Nanobody substitutions against a bacteriocin immunity protein

The site on this Lactobacillaceae bacteriocin immunity protein posed a problem of mixed chemistry. Its helices and an adjoining loop placed hydrophobic side chains among arginines and small polar groups, so a binder had to cover greasy surface without stranding buried polar atoms. No binder described here was made or assayed; all structures and binding effects were computed.

Target sequence: MTTSIQSIQVILAKMQAALDDPAVADRPELTHLLQQQRGRLNSGDYGTELRHLQGLLSRYALTHAFDVPSSVQRLNVELIRQLRGFDVLLATQR

Starting nanobody (VHH): QVQLQESGGGLVQAGGSLRLSCAASGRTVRLYDMGWFRQAPGKEREFVAAVLLLQGSTYNADSVKGRFTISRDNAKNTVSLQMNSLKPEDTAVYYCAAASADEEQGTFLPYWGQGTQVTVSS

Structure prediction before any mutation:
Amino acid sequence: MTTSIQSIQVILAKMQAALDDPAVADRPELTHLLQQQRGRLNSGDYGTELRHLQGLLSRYALTHAFDVPSSVQRLNVELIRQLRGFDVLLATQR
Amino acid sequence: QVQLQESGGGLVQAGGSLRLSCAASGRTVRLYDMGWFRQAPGKEREFVAAVLLLQGSTYNADSVKGRFTISRDNAKNTVSLQMNSLKPEDTAVYYCAAASADEEQGTFLPYWGQGTQVTVSS
């Protein structure tokens, strides 16, 4: 299993940093998305929930002309980094 | 940096079909969320369709759902938009876009093509 307490804690910290960002506070769709998904990260398969969150952020960006606060951009960088790790693990297990 | 060039636009009668192509250079399209946007005269640029990098899934705007299909061809390094059942309301300049996930360039930073005109006559 590639998931660890430290990996999850990095994502949770970046999610909280985004929720604390005034630029995000003015955007209810982002606030609600982050709050809802924070609750899901510990309850399901981590890789699946992480990929779902990344997809939701990508859809938000696409539908808002890529006007995305930098705190959310930094969260997305870490999401992609961890998801690439999952893809490498799955390839080597085959 | 990725560079994008659209092609395939033109004049078509309502009910017709058209296929747009977006050729990428400098970087492979598999490294990006890829999308199509359009801008009609006097309106803001709006989302049309996208294919997501890590999910591999596609999404369409409600106004084109069931009529337009986005696809990615990694071997040709292109993204295409098949447009069927065209309506005069689809008349616009269509833009290809790539959204980087590169840590150094930042995420959700779009790279735009030059645009291709699609005109649907009634």

Numbering is sequential along each chain and follows no antibody scheme. In the starting model, the binder's CDR1 and CDR2 loops met the helix carrying target Ser58, its framework covered target Leu62 and Phe66, and CDR3 reached target Val77 and Arg81. Each round began from the current lead, the best design up to that point.

Round 1. With R30N+F108P, predicted affinity was lowered relative to the starting design. In CDR3, Phe108 had lain against target Leu57, Ser58, Ala61, Val68 and Asn76, whereas proline touched Gln73 and Val77 instead. CDR1 position 30 made no lasting contact in either form. The lost aromatic packing was the likelier cause, although the substitutions were not separated.

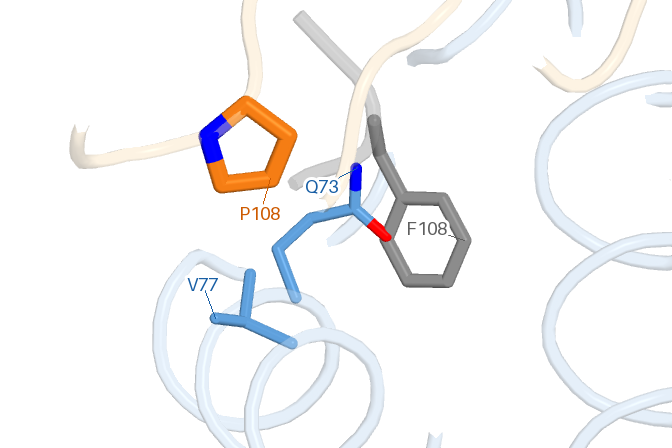
F108P beside target Gln73 and Val77, with the old binder overlaid on the new pose, the old side chain gray, the new one orange and target residues blue. In every panel, a dashed line is a polar contact in that particular model; the text goes by what most predictions agree on, which may be fewer bonds.

Round 2. What L52Y did to predicted binding was reduce it sharply. Leu52 in CDR2 had rested on target Gly55 and Ser58, while tyrosine lay against Ser58, Arg59 and Leu62. Binder Gln55 also lost contact with target Gly55. Such small target residues let a loop approach closely, and the bulky ring may have spoiled that fit.

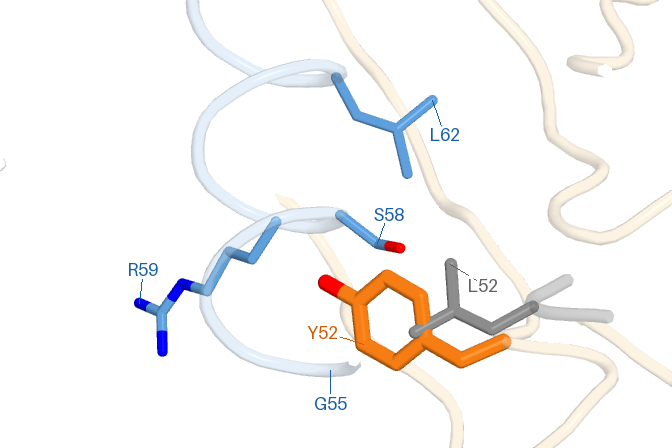
L52Y with target Gly55, Ser58, Arg59 and Leu62.

Round 3. When D33N was made, modelled recognition of the target deteriorated. Asp33 in CDR1 had hydrogen-bonded to target Ser58, which asparagine only grazed. Because the side chains are similar in size, this suggested that the carboxylate mattered, as a strong hydrogen-bond acceptor or as a negative charge near an arginine-rich surface.

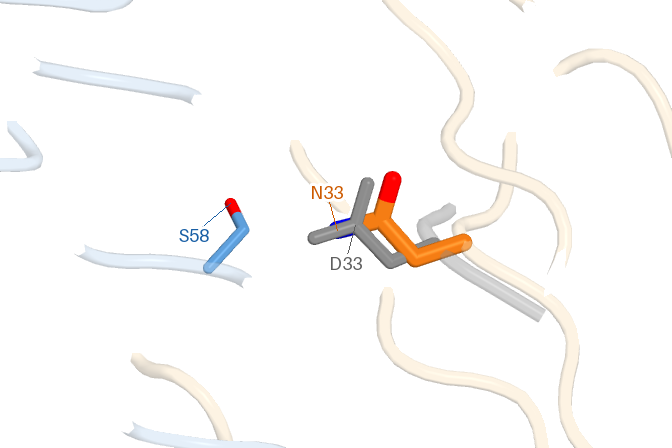
D33N with target Ser58.

Round 4. For A50Y+L54H+P110G, predicted affinity fell steeply. In CDR2, Ala50 had touched target Leu62, and Leu54 had contacted target Gln54, Ile80 and Leu83, with a backbone hydrogen bond to Arg51. Pro110 in CDR3 had rested on target Phe66. The variant could not be placed reliably, so its contacts offered no explanation.

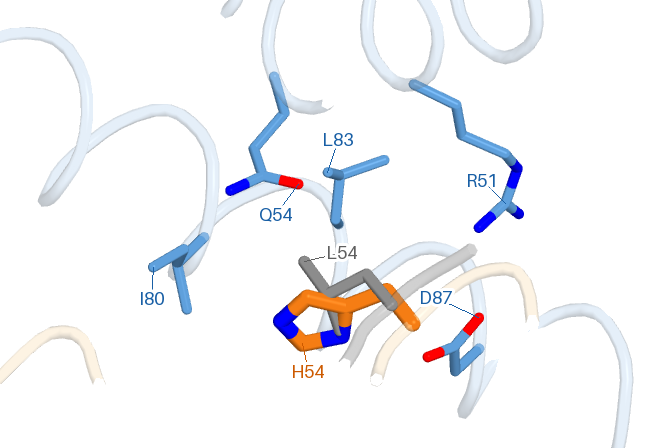
L54H with target Arg51, Gln54, Ile80, Leu83 and Asp87.

Round 5. Incorporating L52F+Y59A reduced computed affinity. Like tyrosine before it, binder Phe52 left target Gly55 and lay against Ser58, Arg59 and Leu62. Trimming Tyr59, also in CDR2, removed most of its contact with target Arg59, and binder Leu54 lost its backbone hydrogen bond. Either substitution could have contributed.

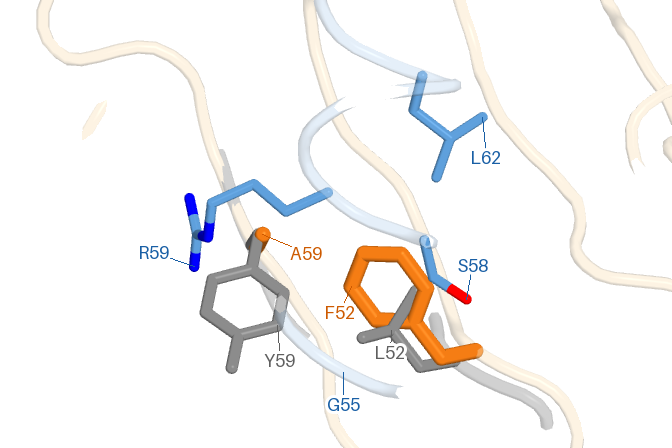
L52F+Y59A with target Gly55, Ser58, Arg59 and Leu62.

Round 6. According to the prediction, R30N+A101V+E103F bound better, and it became the current lead. In CDR3, Phe103 gave up the glutamate's salt bridge to target Arg81 but spread across Val77, Ile80, Arg81 and Arg84, with a backbone hydrogen bond to Arg81. Binder Val101 reached target Val77, while Asn30 only brushed target Arg84. Covering this helix, including its arginines' hydrocarbon stems, plausibly outweighed the lost charge pair, though no substitution was isolated.

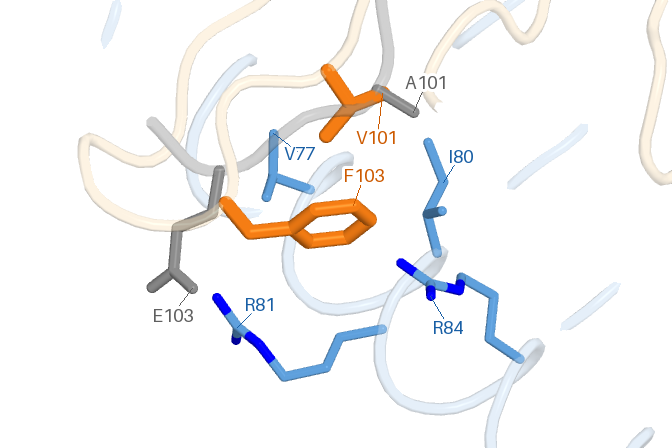
A101V+E103F with target Val77, Ile80, Arg81 and Arg84.

Round 7. With Y32W+L52V+F108P, expected affinity was lowered relative to the current lead. In CDR1, Trp32 kept target Ile80 and added Val77, but lost the tyrosine's packing and hydrogen bond with Arg84. The shorter Val52 held target Ser58 but released Gly55 and Leu62. Pro108 lost target Asn76, Ile80 and a backbone hydrogen bond to Gln73. Any of these losses might have mattered.

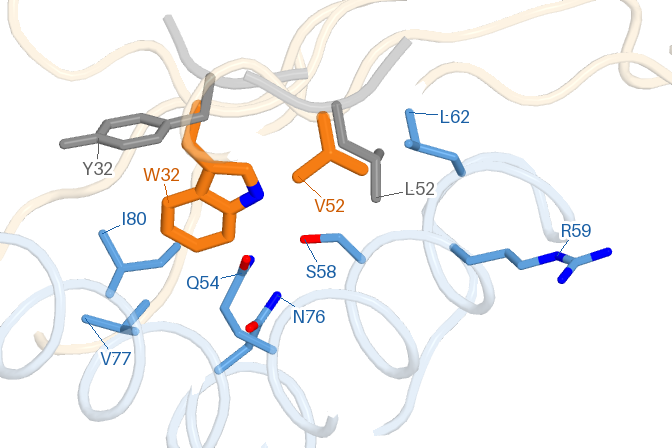
Y32W+L52V with target Ser58, Leu62, Val77, Ile80 and nearby residues.

Round 8. The effect of A98P+A99S on predicted binding was to reduce it. In CDR3, Pro98 remained at the fringe of target Phe66, while Ser99 gained a hydrogen bond to target Ser58 and contact with Leu62. However, the binder shifted, and its Tyr32 came away from target Ile80 and Arg84. Proline's backbone constraint or serine's polarity may have driven that move.

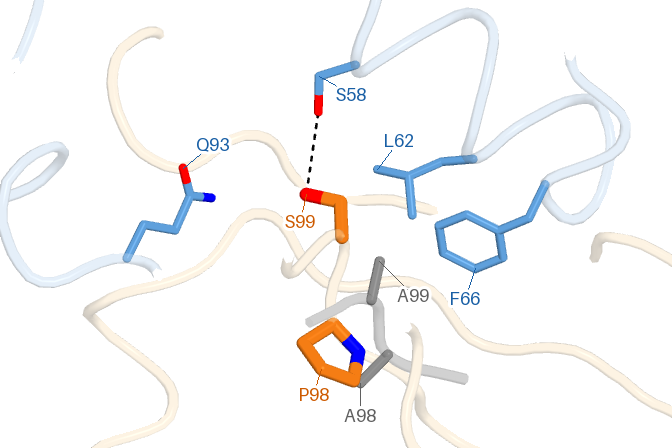
A98P+A99S with target Ser58, Leu62, Phe66 and Gln93.

Round 9. When L54I+G106A was made, modelled recognition continued essentially unaltered, and the current lead was kept. Binder Ile54 lost the leucine's close fit against target Ile80 and Leu83. In CDR3, Ala106 leaned on target Arg74, where glycine had formed a hydrogen bond between backbones. The old contacts seemed dispensable, unless opposing effects cancelled.

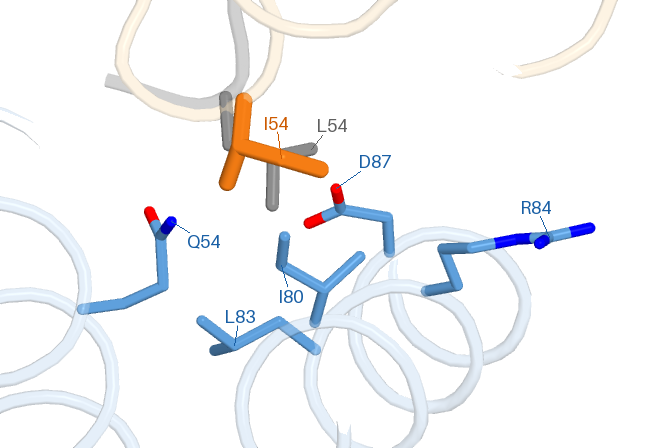
L54I with target Gln54, Ile80, Leu83, Arg84 and Asp87.

Round 10. For Y32I+F108L, predicted affinity rose, and both substitutions were carried forward. Binder Ile32 kept target Ile80 but released Arg84, which now hydrogen-bonded to binder Asn30. Leu108 retained target Asn76 and Ile80, and binder Leu54 recovered its backbone hydrogen bond to target Arg51. The smaller aliphatic side chains may have seated the loops better around target Ile80, but their separate shares were unknown.

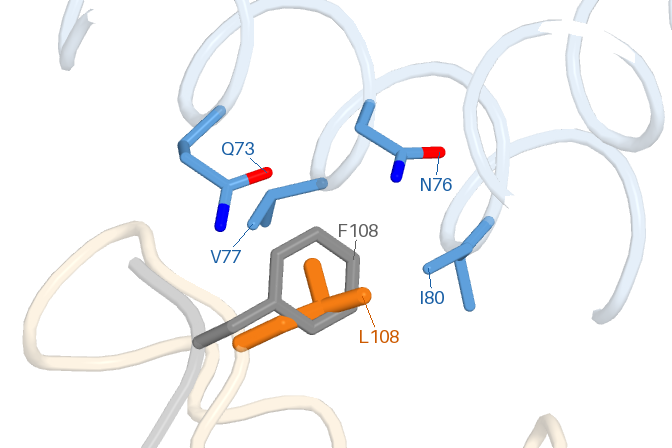
F108L with target Gln73, Asn76, Val77 and Ile80.

Round 11. Incorporating N30K+D33Q greatly reduced computed affinity. Binder Lys30 lost the hydrogen bond to target Arg84, and its positive charge may have been unwelcome there. Gln33 still bonded to target Ser58 and touched Leu62, but lacked aspartate's charge, as asparagine had. Binder Ile32 also slipped off target Ile80.

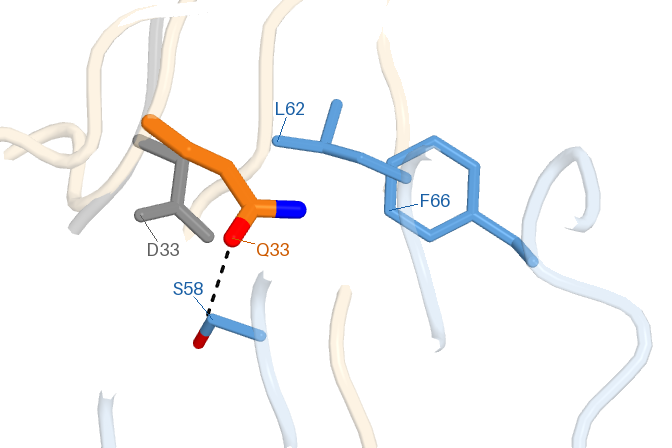
D33Q with target Ser58, Leu62 and Phe66.

Round 12. According to the prediction, G106P+L108F bound worse than the current lead. Binder Pro106 settled against target Arg74 and Val77, and Phe108 also added target Val77. Elsewhere, binder Phe37 left target Leu62, and binder Leu54 lost target Arg51 and Gln54. Extra CDR3 packing appeared to come at the expense of the wider fit.

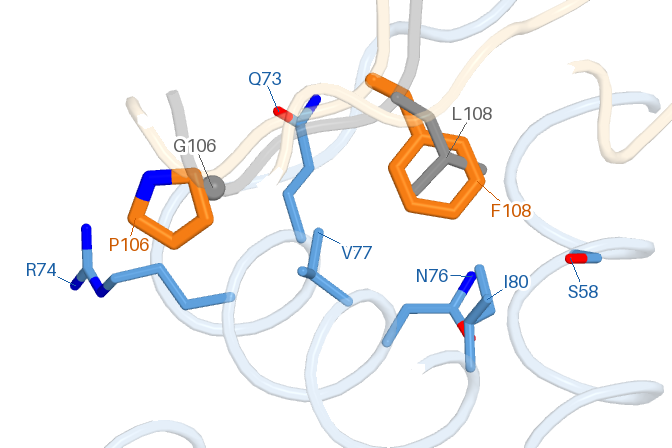
G106P+L108F with target Arg74, Asn76, Val77, Ile80 and nearby residues.

Round 13. With A99Y, predicted affinity was raised, and this variant became the current lead. Binder Tyr99 kept the alanine's contact with target Phe66 and extended to Ala61. Binder Ala97 also met target Phe66, and Leu108 gained packing and a backbone hydrogen bond with target Gln73. The gain belonged to this substitution alone, probably because the ring filled space where the target's helix gives way to its loop.

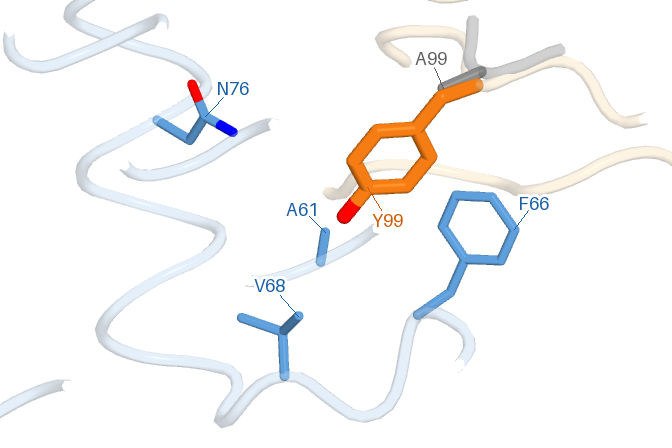
A99Y with target Ala61, Phe66, Val68 and Asn76.

Round 14. What Y59W did to predicted binding was essentially nothing, and it was not kept. Binder Trp59 preserved the tyrosine's contacts with target Arg59 and Thr63 and added Leu62. Other binder residues already covered that leucine, perhaps leaving little for a larger ring to gain.

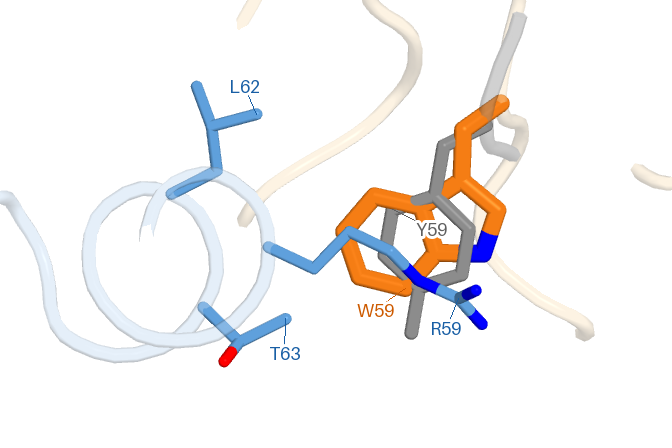
Y59W with target Arg59, Leu62 and Thr63.

Round 15. When I32T+D33T+A50I was made, modelled recognition deteriorated badly. Binder Thr32 still touched target Ile80, but Thr33 lay against target Leu62 without the hydrogen bond to Ser58. The bulkier Ile50 contacted target Arg59 and Leu62, while the binder's framework residues Phe47 and Phe37 lost target Leu62 and Phe66, respectively. Both crowding and the missing carboxylate were plausible causes.

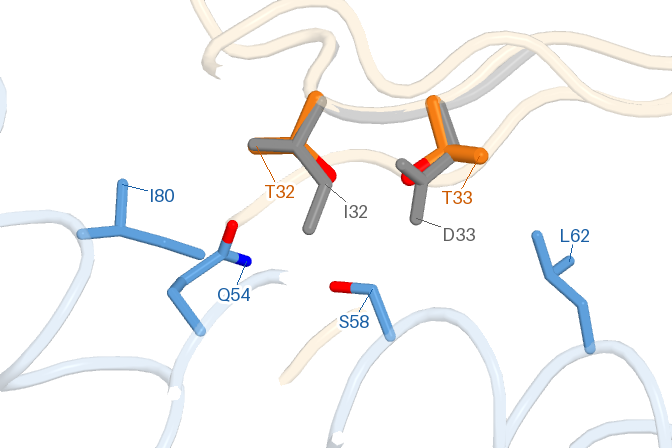
I32T+D33T with target Gln54, Ser58, Leu62 and Ile80.

Round 16. For A97K+F103H, predicted affinity fell far below that of the current lead. Binder His103 touched target Arg81 and hydrogen-bonded to Arg84, but abandoned Val77 and Ile80. Lys97, also in CDR3, brought a charged side chain against target Phe66, and binder Asp33 lost its bond to target Ser58. Both substitutions put polar groups on hydrophobic patches, a likely cost.

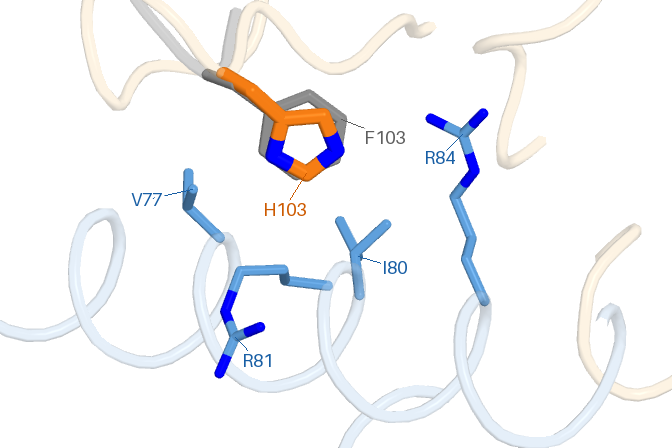
F103H with target Val77, Ile80, Arg81 and Arg84.

Round 17. Incorporating P110V did not appreciably alter computed affinity, so proline stayed. Binder Val110 rested on target Phe66 as proline had, although binder Ala97 lost its contact with that ring. A compact hydrophobic side chain seemed sufficient here, without proline's rigidity.

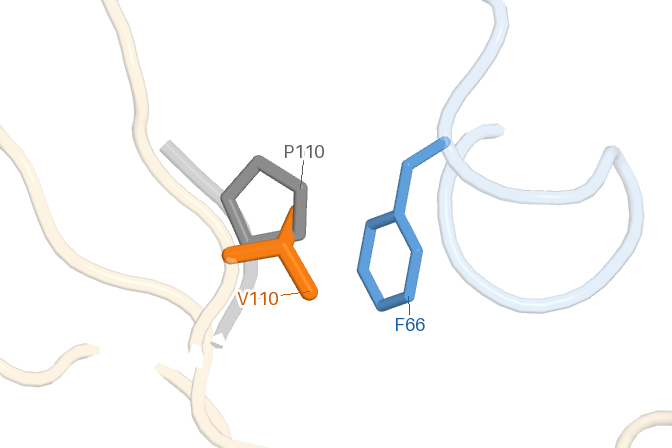
P110V with target Phe66.

Round 18. According to the prediction, Y99F+L108F+P110A bound worse than the current lead. Lacking the hydroxyl, binder Phe99 kept target Phe66 but exchanged Ala61 for Leu62, while Phe108 added target Ile80. Binder Ala110 no longer reached target Phe66, and binder Ala97 and Trp112 lost it too. Uncovering that ring may have contributed, but the effects could not be separated.

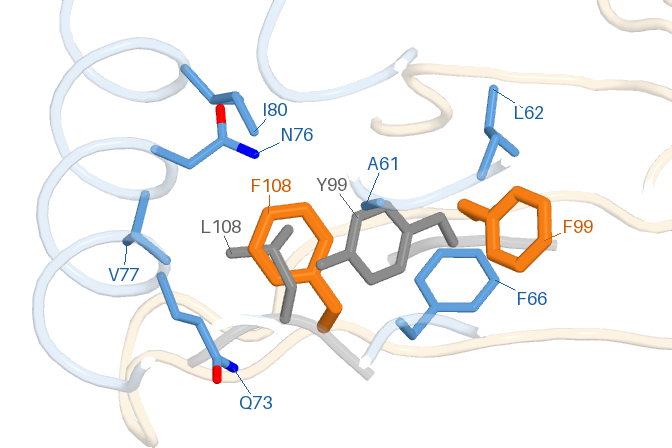
Y99F+L108F with target Ala61, Leu62, Phe66, Gln73, Asn76, Val77 and Ile80.

The best design was the one from round 13, carrying R30N+Y32I+A99Y+A101V+E103F+F108L. It was predicted to bind far better than the start, and its interface was modelled with confidence.

Final sequence: QVQLQESGGGLVQAGGSLRLSCAASGRTVNLIDMGWFRQAPGKEREFVAAVLLLQGSTYNADSVKGRFTISRDNAKNTVSLQMNSLKPEDTAVYYCAAYSVDFEQGTLLPYWGQGTQVTVSS

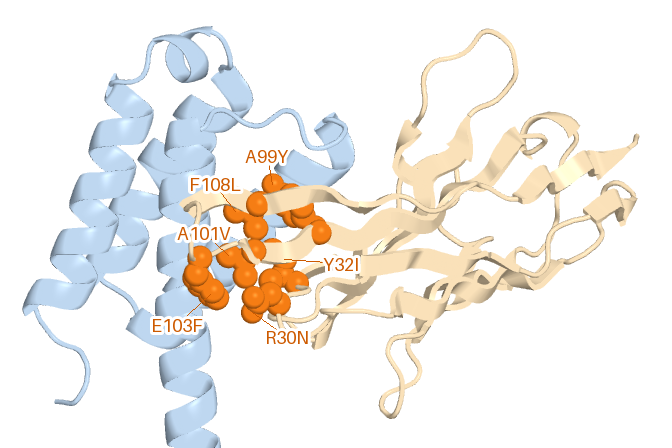
The whole final complex, with the target pale blue, the binder pale orange and side chains that differ from the start as orange spheres.

The predictions favored hydrophobic cover over two parts of this target. Along the helix bearing target Asn76, Val77 and Ile80, they preferred an aromatic Phe103 on the binder with aliphatic Ile32, Val101 and Leu108, all introduced in combinations. Around target Ala61, Leu62 and Phe66, they favored binder Tyr99, accompanied by framework Phe37, Phe47 and Trp112, small Ala50 and Ala97, and proline or valine at 110. The preferred polar contacts paired binder Asp33 with target Ser58 and, on weaker evidence, binder Asn30 with target Arg84. Binder position 52 did best as leucine, while 59 accepted tyrosine or tryptophan.

The clearest binder changes to avoid, each modelled alone, were tyrosine at 52 and exchanging Asp33 for its neutral amide. Combinations also argued against proline or phenylalanine at 108, lysine at 30 or 97, histidine at 103 and bulk at 50. Overall, the predictions favored side chains that fitted their own patch while leaving the rest of the interface seated.